Biochemist: The target is a HEPN domain-containing protein from Thermocladium, possibly just one domain of it: MVRCELEYVNAVRSKIGFDVPPIEEEGTMDEENCFAYAGIYLLGDIYVVYMKDEERVCIEEASTIDEAREVAKRFVKSIC

The starting nanobody, numbered sequentially, is: EVQLQASGGGFVQPGGSLRLSCAASGYTLSNYAVGWFRQAPGKEREFVSAIGRGDSTFTYYADSVKGRFTISRDNSKNTVYLQMNSLRAEDTATYYCAPAGLFGPSPRESDYNYWGQGTQVTVSS

Here is the predicted structure of the unmutated complex.
Amino acid sequence: MVRCELEYVNAVRSKIGFDVPPIEEEGTMDEENCFAYAGIYLLGDIYVVYMKDEERVCIEEASTIDEAREVAKRFVKSIC
Amino acid sequence: EVQLQASGGGFVQPGGSLRLSCAASGYTLSNYAVGWFRQAPGKEREFVSAIGRGDSTFTYYADSVKGRFTISRDNSKNTVYLQMNSLRAEDTATYYCAPAGLFGPSPRESDYNYWGQGTQVTVSS
């Protein structure tokens, strides 16, 4: 489930830590002037899909890397 | 703590070009997305361009600079560049680069920390 509450997003960022890069990233170079980005992070046994556009930051948790990839691609496509 | 140093500014006539550099020492810049922002006197800091981490092809530009500015990185030199072509008087500003942490590129100023000193670009006839 996608969650965008600032308190939740900040809590998840703290658990990941600022020194841990994403496993994979998804984004687009926009011919139509839009911005979308998704990064996949590993947090313990789960994957965290960190997603943002110009207006918001949202997170969705996934059990498998394939699920996380689908979440990331779907988000970027929905914005761009 | 990640600190970036912007350099390469100067005085140039309208229509001219400059290349700005954003470099780090003591750490690997390719771990970070990097953004360029600028601030003219009496104005708020505004987004110019951002590039994704690593060998990413993610690049983003403000509408006011699209087609004229190009952001790039050279990981072997631990440096990000902003090539500015067709410069206009309204491009006059102090230019800053900053890392977006390890959470990817962003046009939002609030996603960046550790603002180093900027480099002055002055476009005047």

Structural biologist: All the structures and binding effects here are predicted by computation, not measured in a laboratory.

Biochemist: What happens with T59->S and S106->K in the nanobody?

Structural biologist: Predicted affinity decreases, and the mutant has no reliable placement. In the parent, our best design so far, T59 in CDR2 rests against target M29, and S106 in CDR3 against target K52. A lysine beside K52 could bring crowding and charge repulsion, though the two mutations aren't separated.

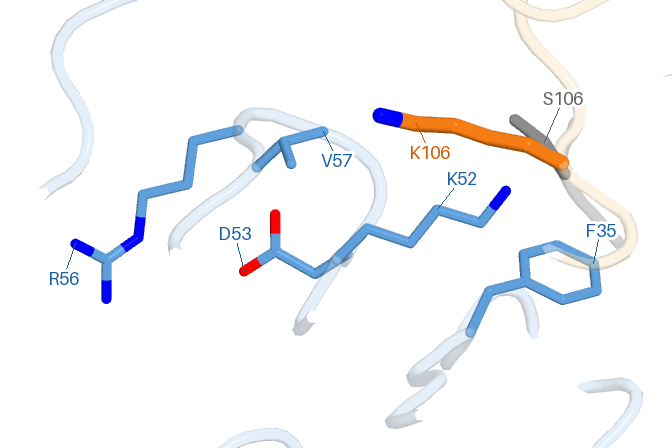
S106->K near target F35, K52 and R56, with the old side chain gray, the new one orange and target residues blue. Here and below, any dashes link polar atoms that lie close in one sampled model; the text goes by what most predictions agree on, which may be fewer bonds.

Biochemist: What about F58->I with G104->L?

Structural biologist: Predicted affinity is lower, with the binding geometry uncertain. The parent's F58, in CDR2, lies against target G27 and Y37, while G104, in CDR3, makes a backbone hydrogen bond to target K52. Isoleucine lacks the flat ring, and leucine may not fit where glycine brings the backbone so close.

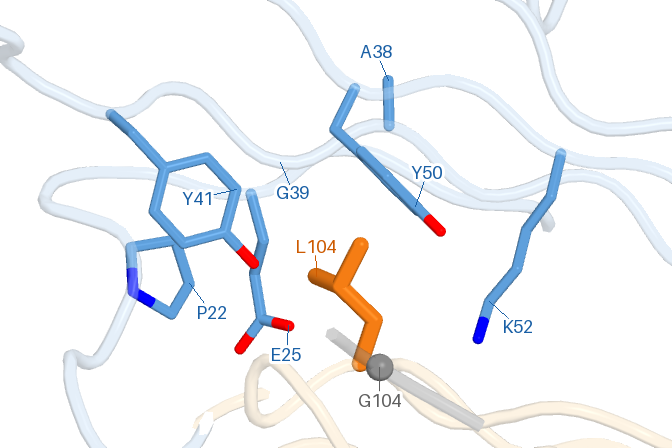
G104->L near target Y41, Y50 and K52.

Biochemist: And F58->Y with T59->S?

Structural biologist: Predicted affinity is about the same, so the parent stays. Y58 keeps target G27 and trades Y37 for T28, while S59 only grazes target M29 and D30. The nanobody's R108 gains hydrogen bonds to the backbone of target D53 and E54. Serine seems tolerable at 59, which casts suspicion on S106->K earlier.

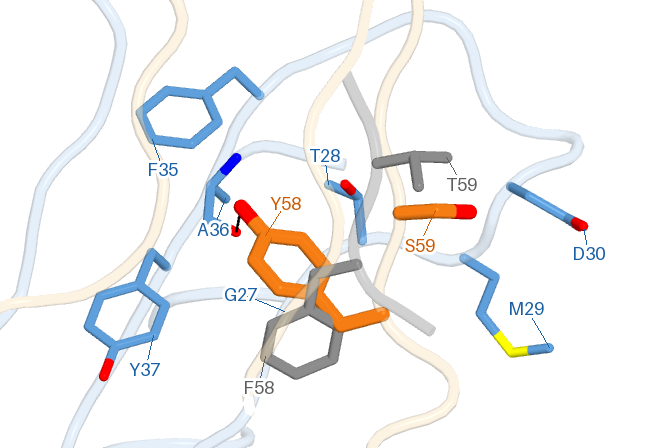
F58->Y and T59->S near target G27, T28, M29 and Y37.

Biochemist: How do R108->D and D111->E, both in CDR3, fare?

Structural biologist: They leave predicted affinity essentially unchanged, and neither is kept. R108 only brushes the target stretch from D53 to V57, and D108 makes no lasting contact. The longer E111 forms a salt bridge with target K52, which D111 hardly reaches, but the pair brings no net benefit.

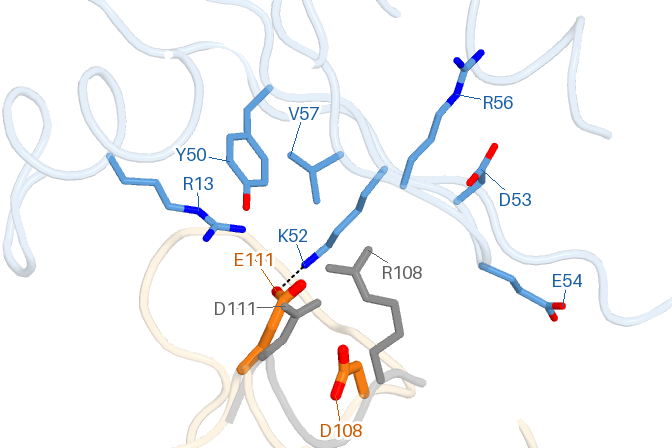
D111->E and R108->D near target K52, D53, E54 and R56.

Biochemist: What does F58->Q with S106->Q do?

Structural biologist: Predicted affinity decreases, and no dependable complex emerges. Glutamine replaces the ring against target G27 and Y37 with a flexible polar chain. At 106 it adds length beside target K52, so size there might matter as well as charge.

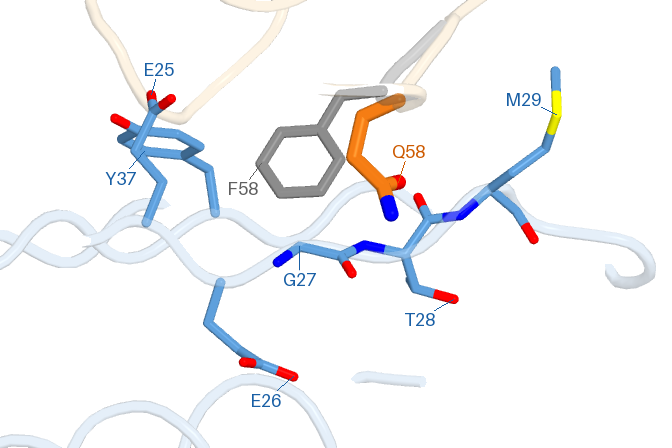
F58->Q near target G27 and Y37, with the mutant laid onto the parent's pose.

Biochemist: Suppose we take F103->V and P107->F in CDR3.

Structural biologist: The mutant has lower predicted affinity and can't be placed with confidence. The parent's F103 sits among target R13, I16, Y41 and Y50, and P107 meets target F35. Valine may be too short for the first site, or phenylalanine too bulky for the second.

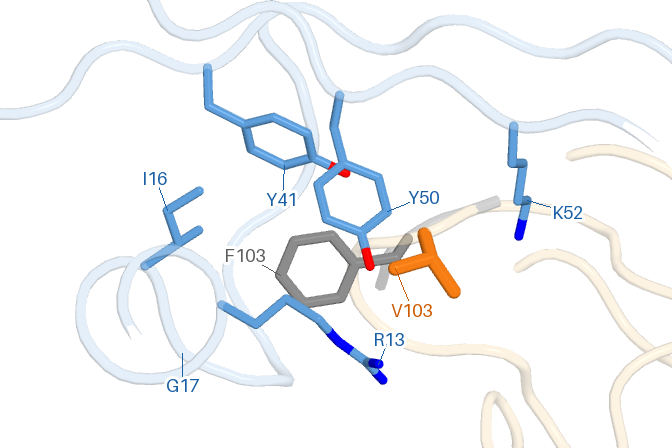
F103->V near target R13, I16, Y41 and Y50.

Biochemist: And F58->D with P107->S?

Structural biologist: Predicted affinity is lower here too, with the pose unresolved. Aspartate removes the ring against target G27 and Y37 and puts negative charge near target E25 and E26. Serine gives up proline's rigidity beside target F35. Either could be responsible.

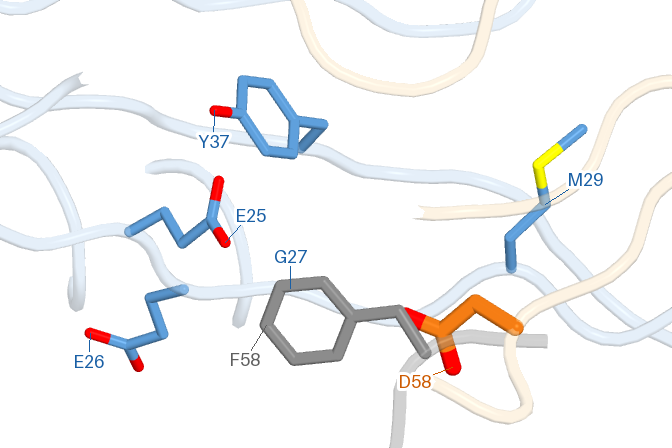
F58->D near target E25, E26, G27 and Y37.

Biochemist: What about L102->Y and F103->L in CDR3?

Structural biologist: Predicted affinity increases greatly, and this mutant becomes the parent. Y102 keeps leucine's contacts with target F18, D19 and V20 and its backbone hydrogen bond to Y41. It also reaches target P21 and P22 and adds a backbone-to-backbone hydrogen bond with G17. L103 loses its packing with target Y41 but keeps R13, I16, Y50 and the backbone bond to K52.

The nanobody's D111 gains a salt bridge with target R13 and a hydrogen bond to Y50, and R108 bonds to the target's E54 backbone. The tyrosine may cover the target loop more fully while the smaller leucine lets CDR3 settle, but the credit belongs to the pair.

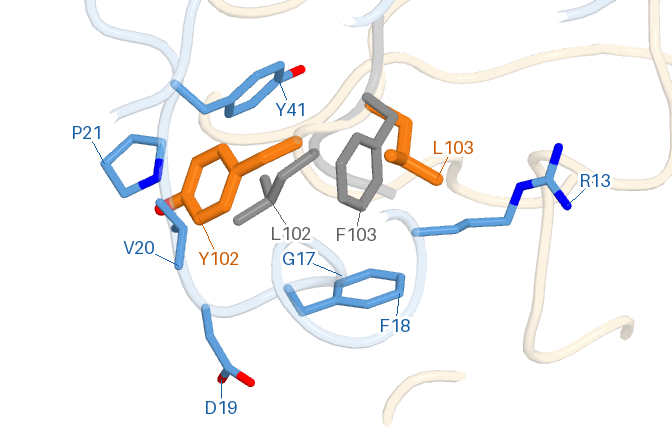
L102->Y and F103->L near target R13, Y41 and G17 through P21.

Biochemist: On that new parent, what do T59->N and L103->E do?

Structural biologist: Predicted affinity decreases sharply. Position 59 just skims target D30 either way. E103 forms a salt bridge with target R13 and a hydrogen bond to Y50, but no longer packs against I16. The nanobody's Y102 loses target G17 and D19, and its P99 loses F18. The new polar bonds, and a few gains around CDR2, apparently can't replace that close fit.

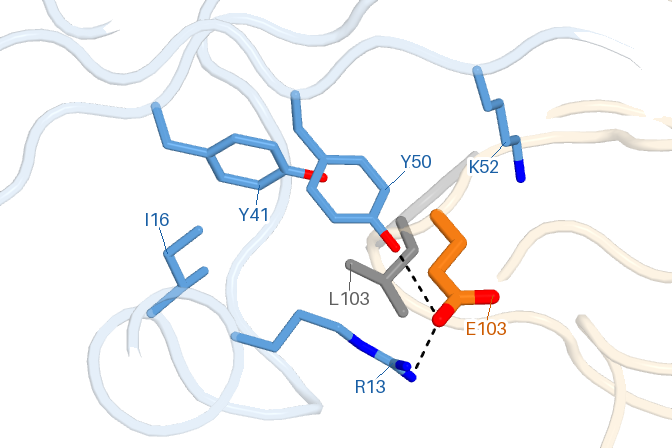
L103->E near target R13, I16 and Y50.

Biochemist: How about L103->Y with R108->K?

Structural biologist: Predicted affinity is much lower. Y103 keeps target R13, Y50 and K52 but loses I16. K108 retains the bond to the target's E54 backbone, gives up E55 and R56, and meets F35. The whole nanobody shifts, and despite some new contacts, its R53 loses a salt bridge with target E25 and Y102 loses the G17 bond. Tyrosine may fit poorly at 103, though the lysine could contribute.

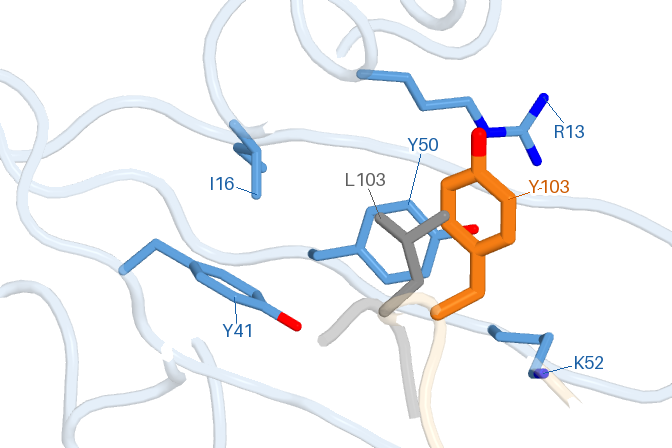
L103->Y near target R13, I16 and Y50.

Biochemist: What comes of R53->Y and G104->D?

Structural biologist: There is a large decrease in predicted affinity, and no trustworthy pose. The parent's R53, in CDR2, leans on target P22 and pairs with E25, a salt bridge tyrosine cannot make. Aspartate might seem to suit target K52, but that contact uses G104's backbone, where a side chain may get in the way.

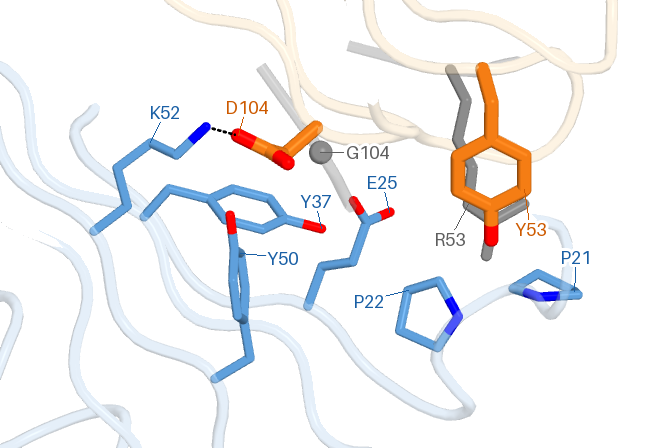
G104->D and R53->Y near target P22, E25 and K52.

Biochemist: What if Y102->L is combined with R108->D?

Structural biologist: Predicted affinity is far lower. L102 still covers target F18 through P21 and bonds to Y41, but loses P22 and the G17 bond. D108 gives up arginine's bonds to the backbone of target E54 and E55 and its contact with R56. R108->D appeared in a neutral mutant earlier, which points toward the lost tyrosine, but arginine does more in this parent, so both may count.

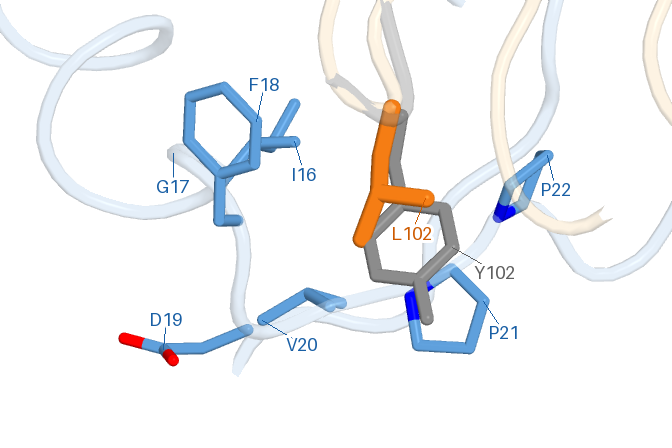
Y102->L beside target G17 through P22.

Biochemist: And Y102->N with D111->N?

Structural biologist: Predicted affinity decreases. N102 hydrogen-bonds to the backbone of target G17, F18 and V20, yet stops packing against D19 and P22. The uncharged N111 keeps a hydrogen bond to target K52 but loses the salt bridges with R13 and K52 and the bond to Y50. The added backbone bonds seem not to make up for the missing ring and charge.

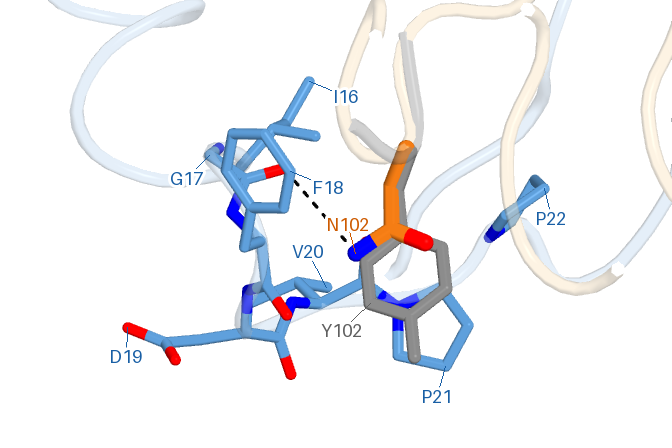
Y102->N beside target G17, F18, V20 and P22.

Biochemist: What does L103->Y do together with G104->D?

Structural biologist: Predicted affinity decreases steeply, and the docking is uncertain. Both parent residues bond to target K52 through their backbones, so enlarging them might disturb that close approach. Each mutation has already appeared in a poorly ranked mutant, though never alone.

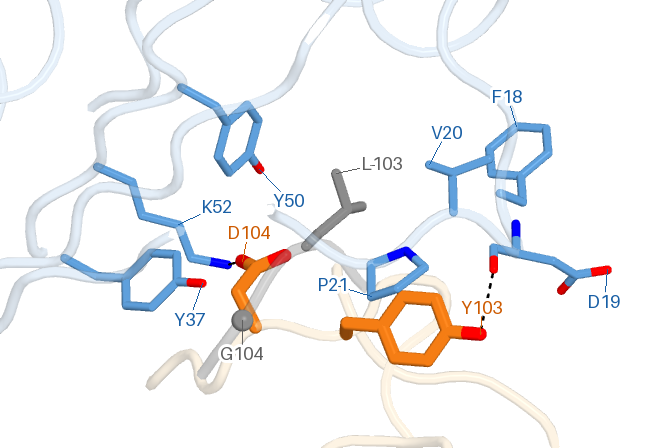
L103->Y and G104->D near target Y37, Y50 and K52.

Biochemist: How does L103->I with P105->L fare?

Structural biologist: Its predicted affinity is much lower, with no clear binding arrangement. Isoleucine branches closer to the backbone than leucine and may sit badly among target R13, I16 and Y50. The parent's P105 rests on target Y37 and makes a backbone bond to K52, so replacing it could also loosen CDR3.

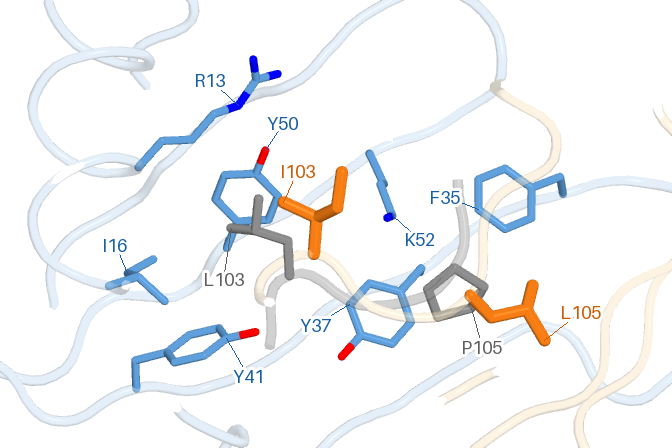
L103->I and P105->L near target I16, Y37, Y50 and K52.

Biochemist: What about R53->P with T59->S?

Structural biologist: Predicted affinity is lower. P53 still meets target P22 but cannot pair with E25, and S59 loses threonine's faint touch on target D30. The nanobody's S56 picks up E25 and its N31 reaches target D19, while P99 and Y102 let go of F18 and the G17 bond disappears. Since serine seemed tolerable at 59, losing the arginine is the likelier cause.

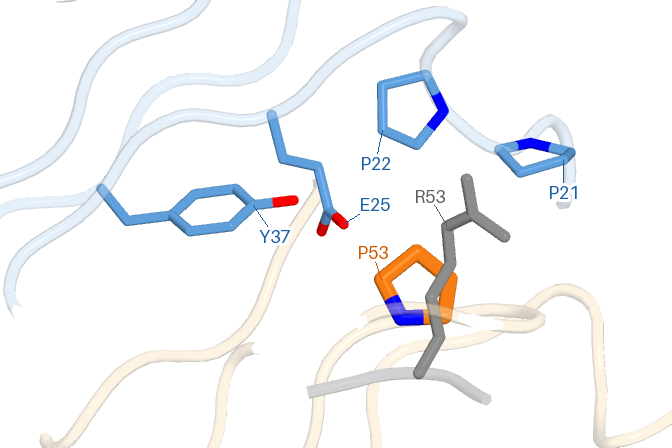
R53->P near target P21, P22 and E25.

Biochemist: And P107->T with N113->D, both in CDR3?

Structural biologist: Predicted affinity increases, making this the new parent. T107 keeps proline's contact with target F35 but not E54, and D113 packs against target F18, which asparagine only grazes. However, the nanobody's F58 loses target G27, and R108 loses E54 and R56. Closer contact with F18 may help, but the contacts don't fully explain the gain.

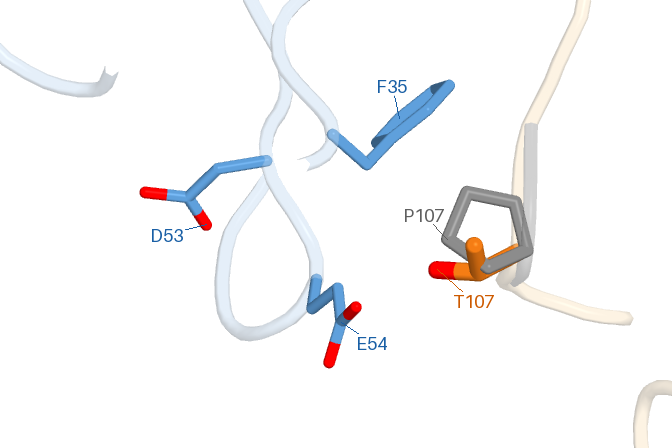
P107->T near target F35, D53 and E54.

Biochemist: What do P99->T and R108->L do in that CDR3?

Structural biologist: Predicted affinity is higher, and both are carried forward. T99 lies against target F18 as proline does. L108 trades a hydrogen bond to the target's E55 backbone for packing against E55 and R56, plausibly along their nonpolar stems. The nanobody's F58 regains target G27 and Y37 while leaving F35, Y60 stops packing against target E54, and S110 gains a hydrogen bond to target R13. Neither mutation can be credited alone.

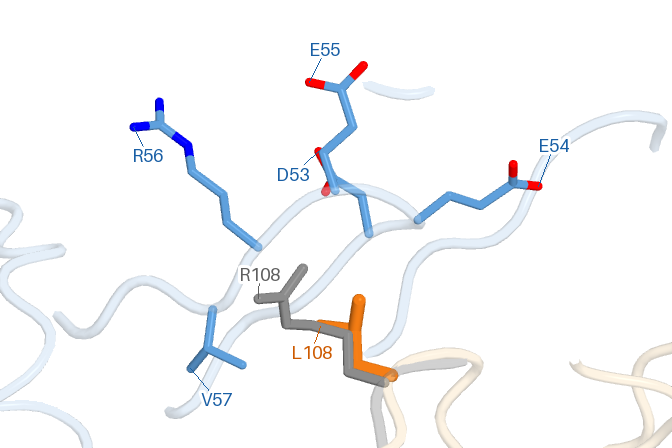
R108->L near target E54, E55 and R56.

Biochemist: Which design is best overall?

Structural biologist: That last mutant, which combines P99->T, L102->Y, F103->L, P107->T, R108->L and N113->D. Its predicted affinity is far higher than the starting design's, and its interface is modelled with confidence.

The sequence is: EVQLQASGGGFVQPGGSLRLSCAASGYTLSNYAVGWFRQAPGKEREFVSAIGRGDSTFTYYADSVKGRFTISRDNSKNTVYLQMNSLRAEDTATYYCATAGYLGPSTLESDYDYWGQGTQVTVSS

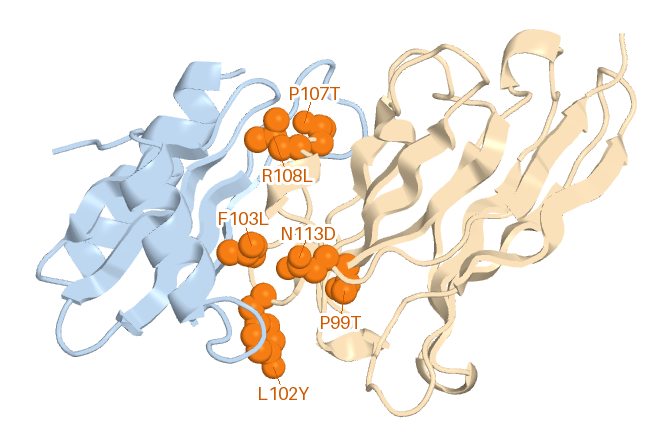
The final complex, with the target pale blue, the nanobody pale orange and side chains that differ from the start as orange spheres.

Biochemist: So what does this target want from a binder?

Structural biologist: Mutations came in pairs, so single-position preferences are inferences. The predictions favor a closely fitted CDR3, with tyrosine at 102 along the target's G17 to P22 loop and leucine at 103 against target R13, I16 and Y50. G104 and P105 continue the backbone bonding to target K52, with a small serine at 106 beside it. An acidic residue at 111 suits target R13 and K52. The nanobody's Y32, T99, D113 and Y114 gather around target F18, while T107 meets target F35 and L108 covers E55 and R56.

In CDR2, the predictions favor arginine at 53 for target E25 and an aromatic ring at 58 against the target strand around G27, with framework Y60 on target C34 and F35. Position 59 appears less demanding.

They disfavor mutants that shrink 102, put a charged, beta-branched or tyrosine side chain at 103, replace G104 or P105, lengthen 106, or remove the ring at 58 or the charge at 53 or 111. Extra polar bonds do not raise predicted affinity in the mutants that give up close packing around 102 and 103.